Mutating a nanobody against an Endozoicomonas helix-turn-helix protein

The starting design was a nanobody that sat, mostly by its CDR3, on a helix-turn-helix domain-containing protein from Endozoicomonas. Every structure and outcome here was computed, and none was measured at the bench.

Target: MDIEDLIIKGHLPSEVICTPKAFAQSLDISEHVVRHWMKQGLLPLFRIGRRVFINMLLLREQIAKGQNNIPLK

Starting nanobody: QVQLVESGGGLVQAGGSLRLSCAASGSLSSILSMGWYRQAPGKERELVAAIFSGGSTNYADSVKGRFTISRDNAKNTVYLQMNSLKPEDTAVYYCNFQDLYEDDDELLMEDYWGKGTPVTVSS

Modelled complex:
């Protein structure tokens, strides 16, 4: 069973990686805004094949180190 | 159609320096990373250095302190300054750009690779 199968079947917990849609829903914002942030290099990413996810583990670590602000430009 | 053009390779004596350049042509949407990989004969391709859109860098342990990656975003160009070269740095060096783009409402990442530029470090 590869990693992609684990994600599709829900075996990897969302606290490690997150889809743009799920991240947008958790913040009550549009997915388009989250995709824009991803394109601007403002969020840490995790890649599986050609698909791209938010690296929630790294994001939590960055926040814990006091990186509490994503510049919106 | 995106094409990467590398330059700056060649033959150099140990202790010397080279500066590699790689420029992208064509339409890129959002470049997330630019980087350099190398492959010596009989070995797997390995990461040498990468620079990410946010400005952070990552280096292989074997090149830290000797190599410096930099970029010119206006020209979609990445550079690798290679100092204190050693014979074990002999390899074909490849540039890589990772482009994050949308296709049919999917967010996808595409890798683009150069043809490679050989670097030979003689003792």
């Amino acid at each position: 069973m590869d990693i992609e199968d684990l994600i599709i079947k829900g075996h990897l917990p969302s606290e490690v990686i997150c889809t743009p849609k799920a991240f947008a829903q958790s913040l009550d914002i549009s997915e388009h805004v989250v995709r824009h942030w991803m394109k601007q290099g403002l969020l840490p990413l995790f890649r599986i094949g050609r698909r791209v996810f938010i690296n929630m583990l790294l994001l939590r670590e960055q926040i814990a180190k006091g990186q509490n602000n994503i510049p919106l430009k | 159609q995106v094409q990467l053009v590398e330059s700056g390779g060649g033959l150099v004596q140990a202790g010397g320096s080279l500066r590699l350049s790689c420029a992208a042509s064509g339409s890129l949407s959002s470049i997330l990373s630019m980087g350099w990989y190398r492959q010596a004969p009989g070995k797997e391709r390995e990461l040498v250095a990468a620079i990410f859109s946010g400005g952070s860098t990552n280096y292989a342990d074997s090149v830290k302190g000797r190599f410096t990656i930099s970029r010119d975003n206006a020209k979609n160009t990445v550079y690798l300054q290679m100092n204190s070269l050693k014979p074990e740095d002999t390899a074909v060096y490849y540039c890589n750009f990772q482009d994050l783009y949308e296709d049919d409402d999917e967010l996808l990442m595409e890798d683009y690779w150069g043809k490679g530029t050989p670097v030979t470090v003689s003792s």

Numbering runs sequentially along each chain, without an antibody scheme. Binder L100 and L107 lay against target M38 and K39, while binder M109 paired its backbone with target R50. Around them, the binder's E102, E110 and D111 formed salt bridges with the target's K39, R50 and R47, respectively.

With D105Y and M109Y installed in round 1, the nanobody was predicted to be an inferior binder. D105 had made a backbone hydrogen bond to target R35, and M109 had rested on target R47 and V52. The rings may have fitted poorly, but the variant had no reliable placement to inspect.

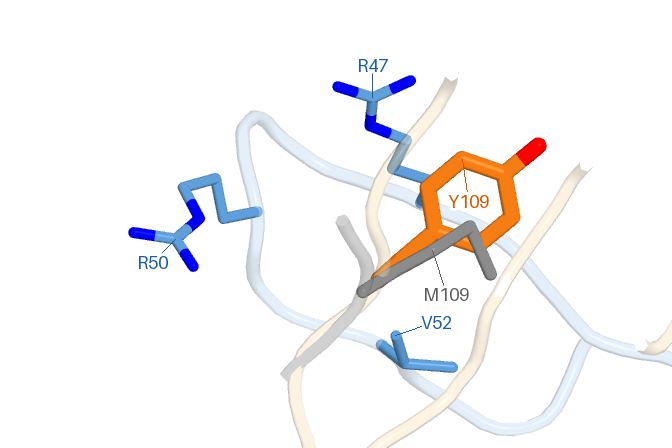
M109Y beside target R47, R50 and V52, with the old side chain gray, the new one orange and the target blue. Here and below, any dashes link polar atoms that lie close in one sampled model; some don't hold up in repeat predictions, and the text doesn't count them.

Round 2 tested Y101L with L108T, which came out behind the parent in predicted binding. Both original residues had engaged target R50, Y101 by a hydrogen bond and L108 by packing. No convincing complex emerged, so weaker support around that arginine was only a possible cause.

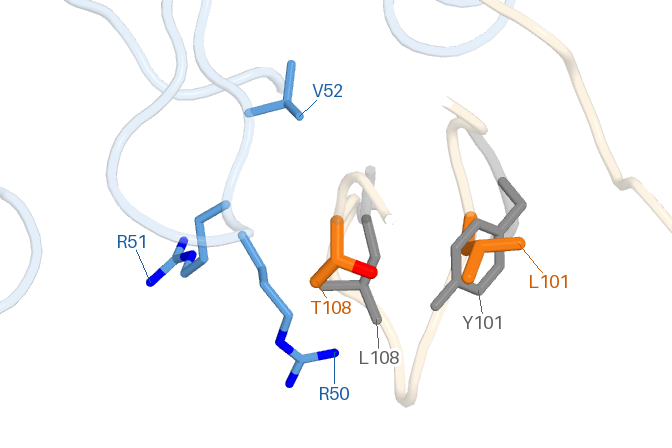
L108T and Y101L near target R50, R51 and V52.

Predicted affinity following S30A and Y101W in round 3 decreased relative to the parent. Each mutation removed a hydroxyl from a hydrogen-bonding residue: S30 had reached the backbone of target K39, and Y101 had reached target R50. The new binding mode was uncertain.

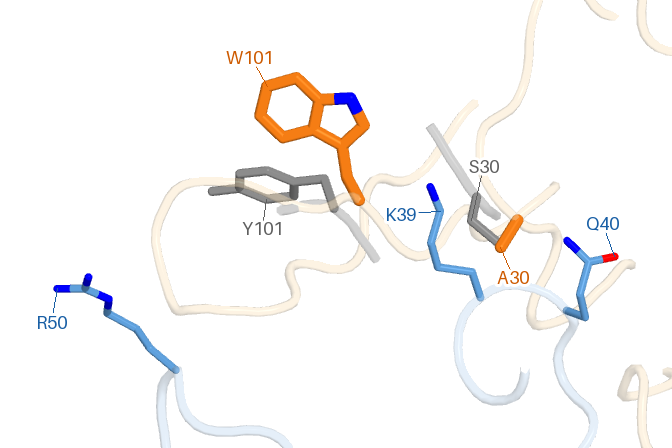
S30A and Y101W with target K39, Q40 and R50.

Round 4 modified the binder through L32S, S56Y and Q98W, and its modelled affinity rose, making this the parent. S32 gave up the leucine's contact with target L45, and W98 had no steady partner, but Y56 settled on target L42. Also in CDR2, F52 now lay on target Q40 and G41, and S53 hydrogen-bonded to that glutamine. Binder S30 let go of target K39, and binder L100 of target V52. Recruiting CDR2 plausibly outweighed the losses, though no single mutation could be credited.

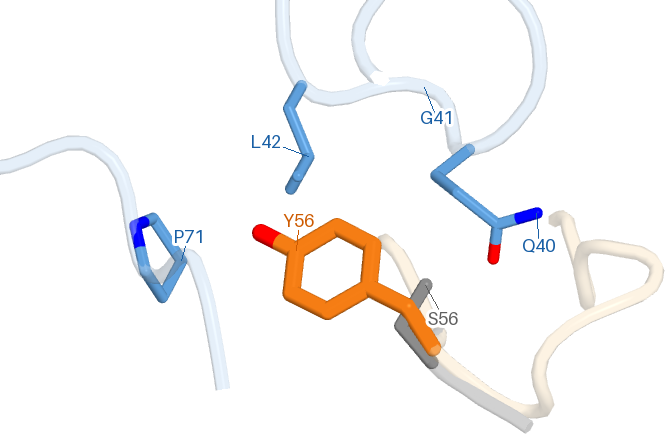
S56Y with target Q40, G41, L42 and P71, the old binder overlaid on the new pose.

With L100P and L107F in round 5, the design was predicted to be a far poorer binder and could not be placed reliably. Both leucines had touched target M38, and L107 had paired backbones with target V52. Proline restricts the backbone and phenylalanine needs more room, so either could have distorted the loop.

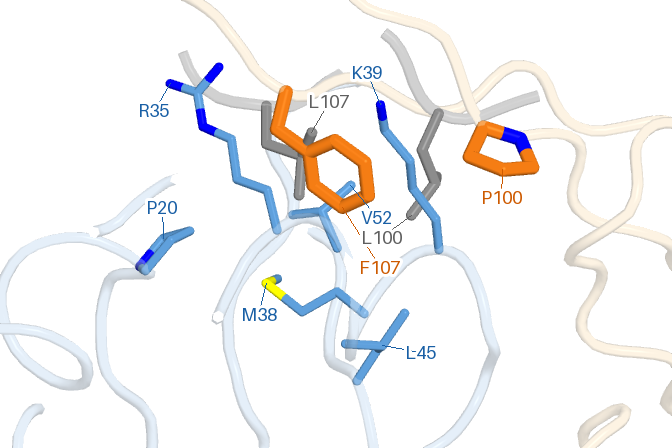
L107F and L100P among target P20, R35, M38, K39 and V52.

When S53I, E102K and D111Q were tested in round 6, the prediction put them far behind the parent. S53 had bonded to target Q40, E102 had bridged to target R35 and K39, and D111 to target R47. There was no trustworthy pose, but stripping acids and adding a lysine probably suited this basic surface badly.

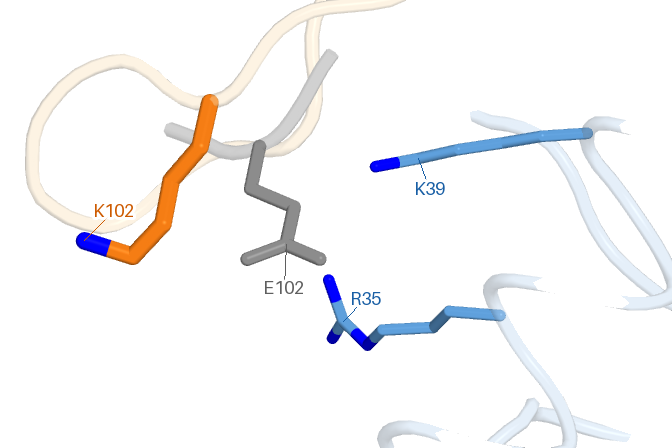
E102K near target R35 and K39, the variant overlaid on the parent's pose.

Computed affinity after L108W and M109D in round 7 was roughly maintained, and the parent stayed. W108 lay along target R50 and R51 as the leucine had. D109 still touched target R47 and V52, gaining a salt bridge to that arginine but losing the backbone pairing with target R50. Despite extra packing elsewhere, the changes seemed to cancel.

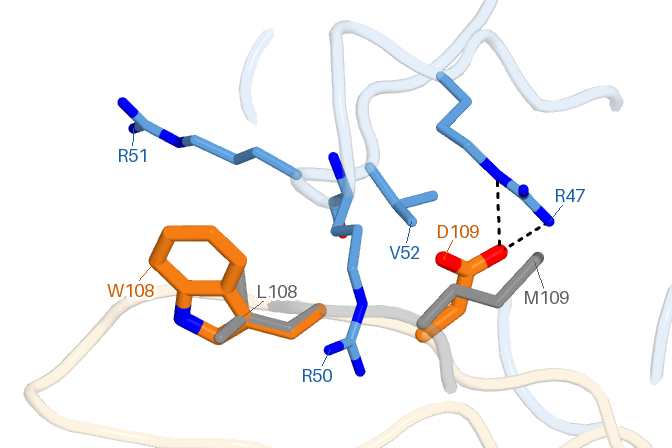
M109D and L108W against target R47, R50, R51 and V52.

Round 8 brought in F52G and L108G, and predicted affinity fell sharply, with no dependable pose. Glycine removed the side chains that had covered target Q40 and G41 in one place and target R50 and R51 in the other. Lost packing and floppier loops were both plausible causes.

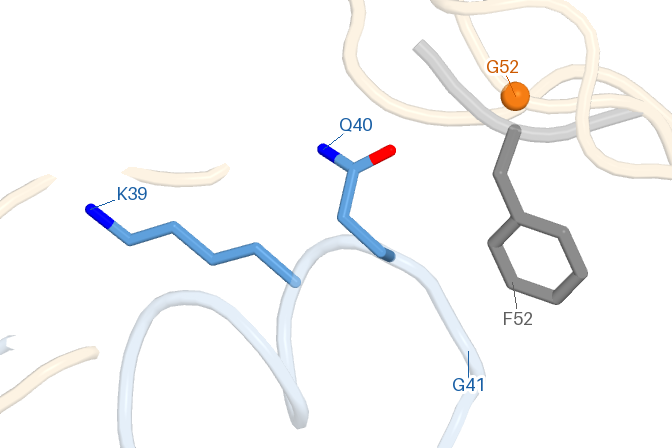
F52G near target K39, Q40 and G41, the variant overlaid on the parent's pose.

Carrying L100P and M109T, the round 9 variant was modelled as a weaker binder, its position unresolved. L100 had leaned on target M38 and K39, and M109 on target R47 and V52. Proline at 100 was again a suspect, although the shorter, branched threonine might also have cost packing.

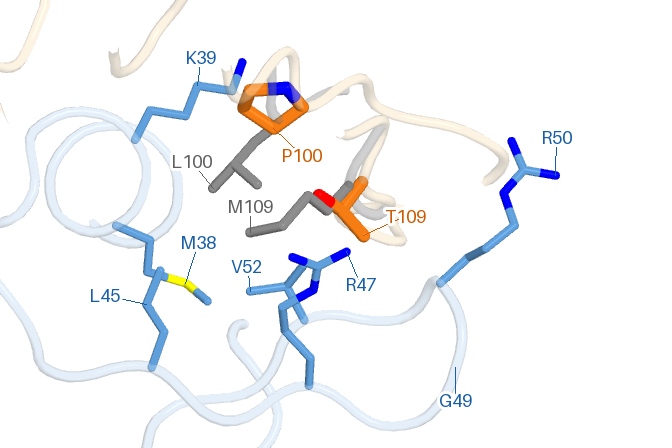
M109T and L100P with target M38, K39, R47, R50 and V52.

Y101I and E110A, tested in round 10, came out ahead in predicted binding and were carried forward. I101 lost the hydrogen bond to target R50, and position 110 had no steady contact in either parent or variant, so local contacts did not explain the gain. Elsewhere, binder S32, W98 and L100 picked up target K39, L45 and V52, respectively, while binder D105 released target R35. The loops may have seated better.

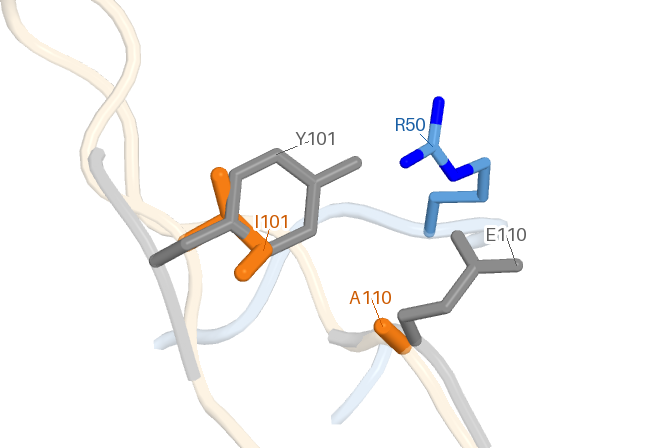
Y101I and E110A with target R50.

Expected affinity following E102Y and E106Q in round 11 decreased greatly. E102 had formed salt bridges with target R35 and K39, and E106 with target R51. No clear complex was found, but neutral replacements could not supply that charge pairing, which likely mattered.

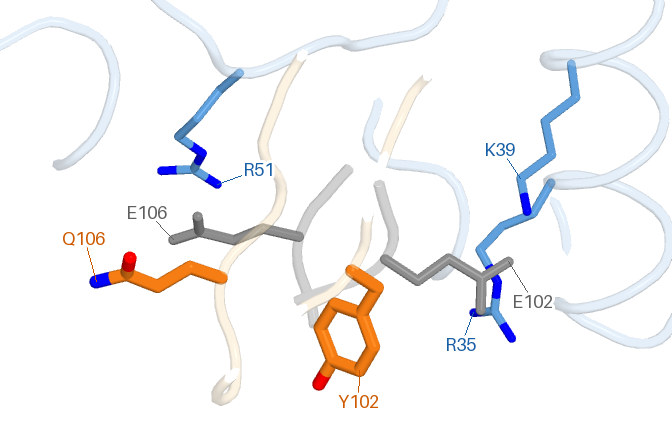
E102Y and E106Q near target R35, K39 and R51, the variant overlaid on the parent's pose.

Round 12 changed the binder through I101Y and L107D, and predicted affinity rose, giving a new parent. Y101 regained its hydrogen bond to target R50. D107 left target M38 and formed a salt bridge with target R35, while keeping the contact with target P20 and the backbone pairing with target V52. Either gain could have helped, even though binder E102 now sat near the like-charged target E31.

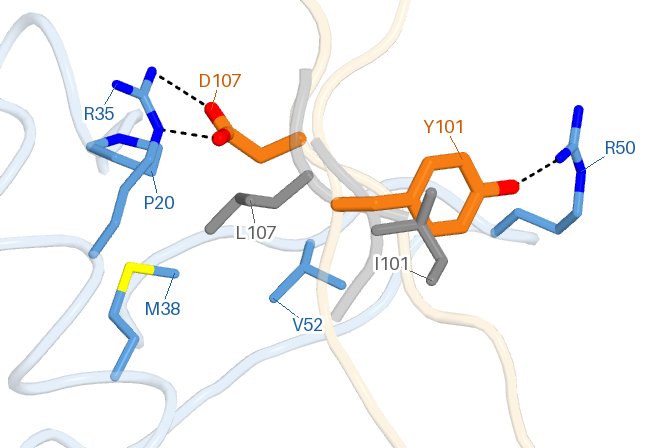
L107D and I101Y with target P20, R35, M38, R50 and V52.

With F52A, Y56H and Y101E installed in round 13, the nanobody was predicted to be a much inferior binder. F52 and Y56 had covered the target from Q40 to L42, and Y101 had bonded to target R50. Shrinking that aromatic cover may have hurt, though the pose was too uncertain to tell.

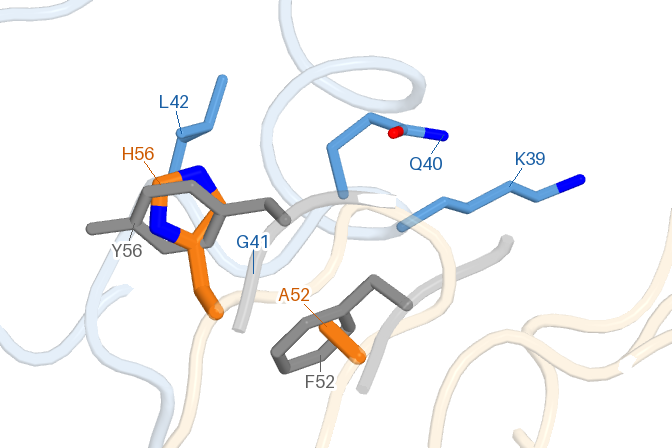
Y56H and F52A beside target K39, Q40, G41 and L42.

Round 14 tested F52K with D107L, which landed far behind the parent in computed binding. K52 touched target G41 but not Q40, and binder S53 and G54 lost their hydrogen bonds to that glutamine. L107 recovered target M38 but gave up the salt bridge to target R35. Both mutations made the binder more positive, probably a liability here.

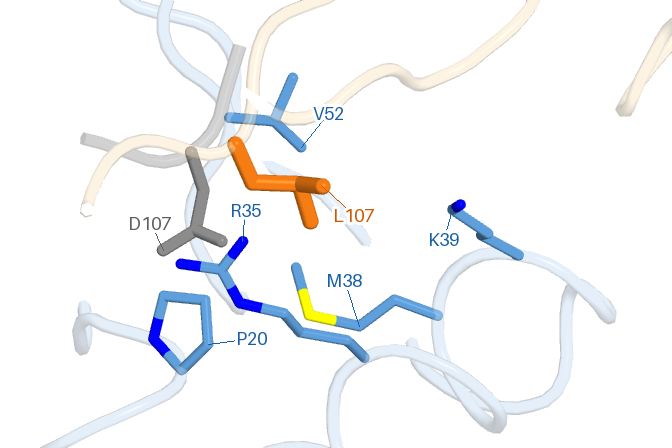
D107L among target P20, R35, M38, K39 and V52.

Modelled affinity after S53T and E102R in round 15 stayed about level, and the parent was kept. T53 only grazed target Q40, and R102 still lay on target R35, with like charges replacing the salt bridge. Relief of the repulsion from target E31 may have compensated.

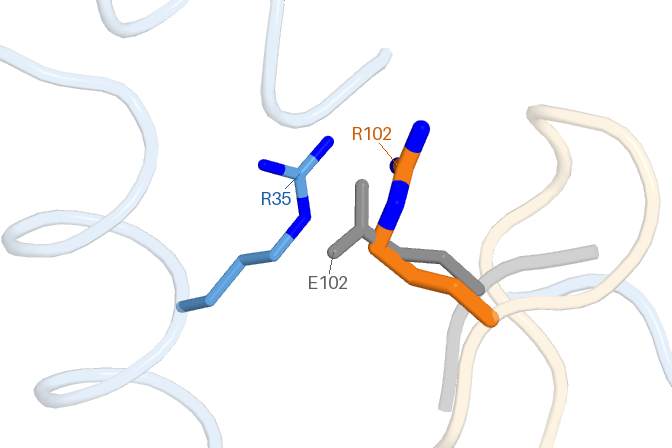
E102R beside target R35.

Round 16 introduced S32Y, M109E and D111E, and predicted affinity fell steeply, leaving no credible pose. S32 had touched target K39, while M109 and D111 had both held target R47. Added bulk at 32, a charge beside nonpolar target V52 or an overlong acid at 111 could each have been responsible.

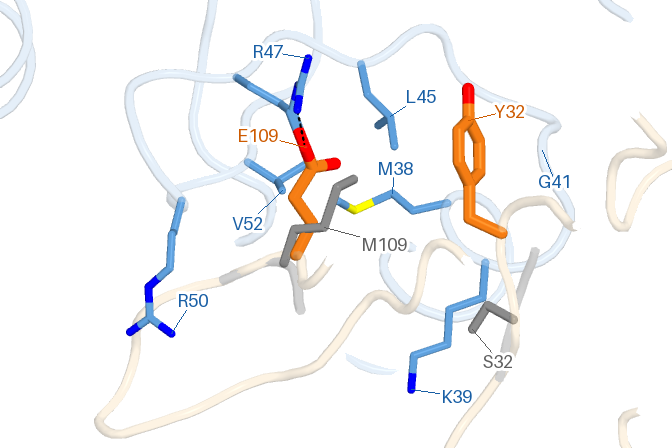
M109E and S32Y with target M38, K39, L45, R47, R50 and V52.

With F52S and W98V in round 17, the design was predicted to be a poorer binder and was set aside. S52 traded ring packing for a hydrogen bond to the backbone of target Q40, and V98 no longer reached target L45. Binder S53 gained a bond to the backbone of target K39, while binder Y101 lost target R50. The new polar contacts apparently did not repay the losses.

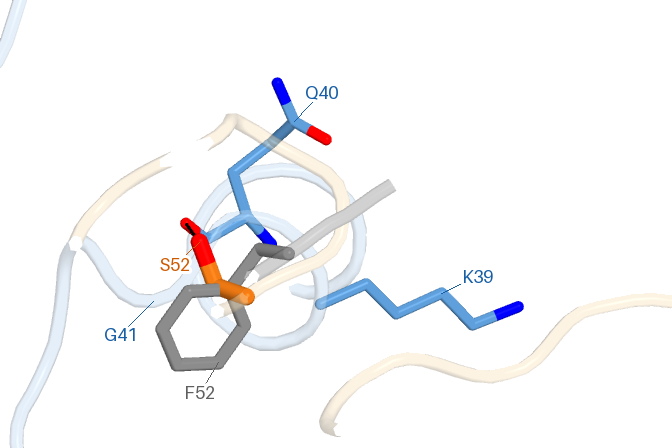
F52S near target K39, Q40 and G41.

The best design was the one from round 12, carrying L32S, S56Y, Q98W, L107D and E110A. It was predicted to bind far better than the start, with moderate confidence in its interface.

Final nanobody: QVQLVESGGGLVQAGGSLRLSCAASGSLSSISSMGWYRQAPGKERELVAAIFSGGYTNYADSVKGRFTISRDNAKNTVYLQMNSLKPEDTAVYYCNFWDLYEDDDEDLMADYWGKGTPVTVSS

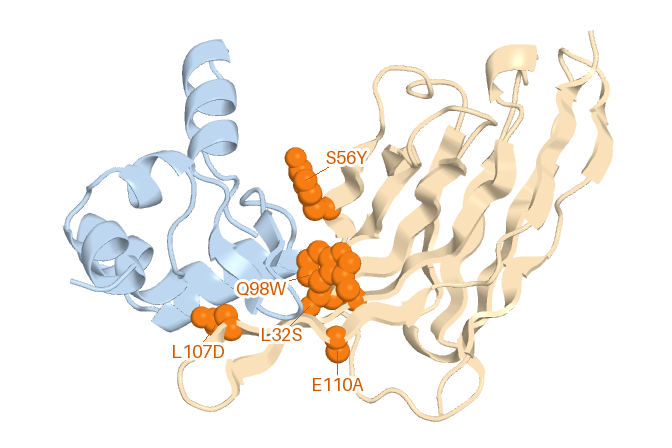
The whole final complex, target pale blue and binder pale orange, with side chains that differ from the start as orange spheres.

Since mutations always came in groups, the preferences at single positions remain inferences. The predictions favored aromatics at binder 52, 56 and 98, covering target Q40 to L42 and L45, along with a small residue at binder 32 and leucine at 100 against target M38, K39 and V52. They favored a CDR3 paired by backbone to target R50 and V52, with a large side chain at 108 and methionine at 109, though aspartate was tolerated there alongside W108. Acids at binder 106, 107 and 111 matched target R51, R35 and R47, while those at binder 102 and 110 looked dispensable in some settings. The changes to avoid were proline at 100, small or positive replacements for F52, and removing several salt-bridging acids at once.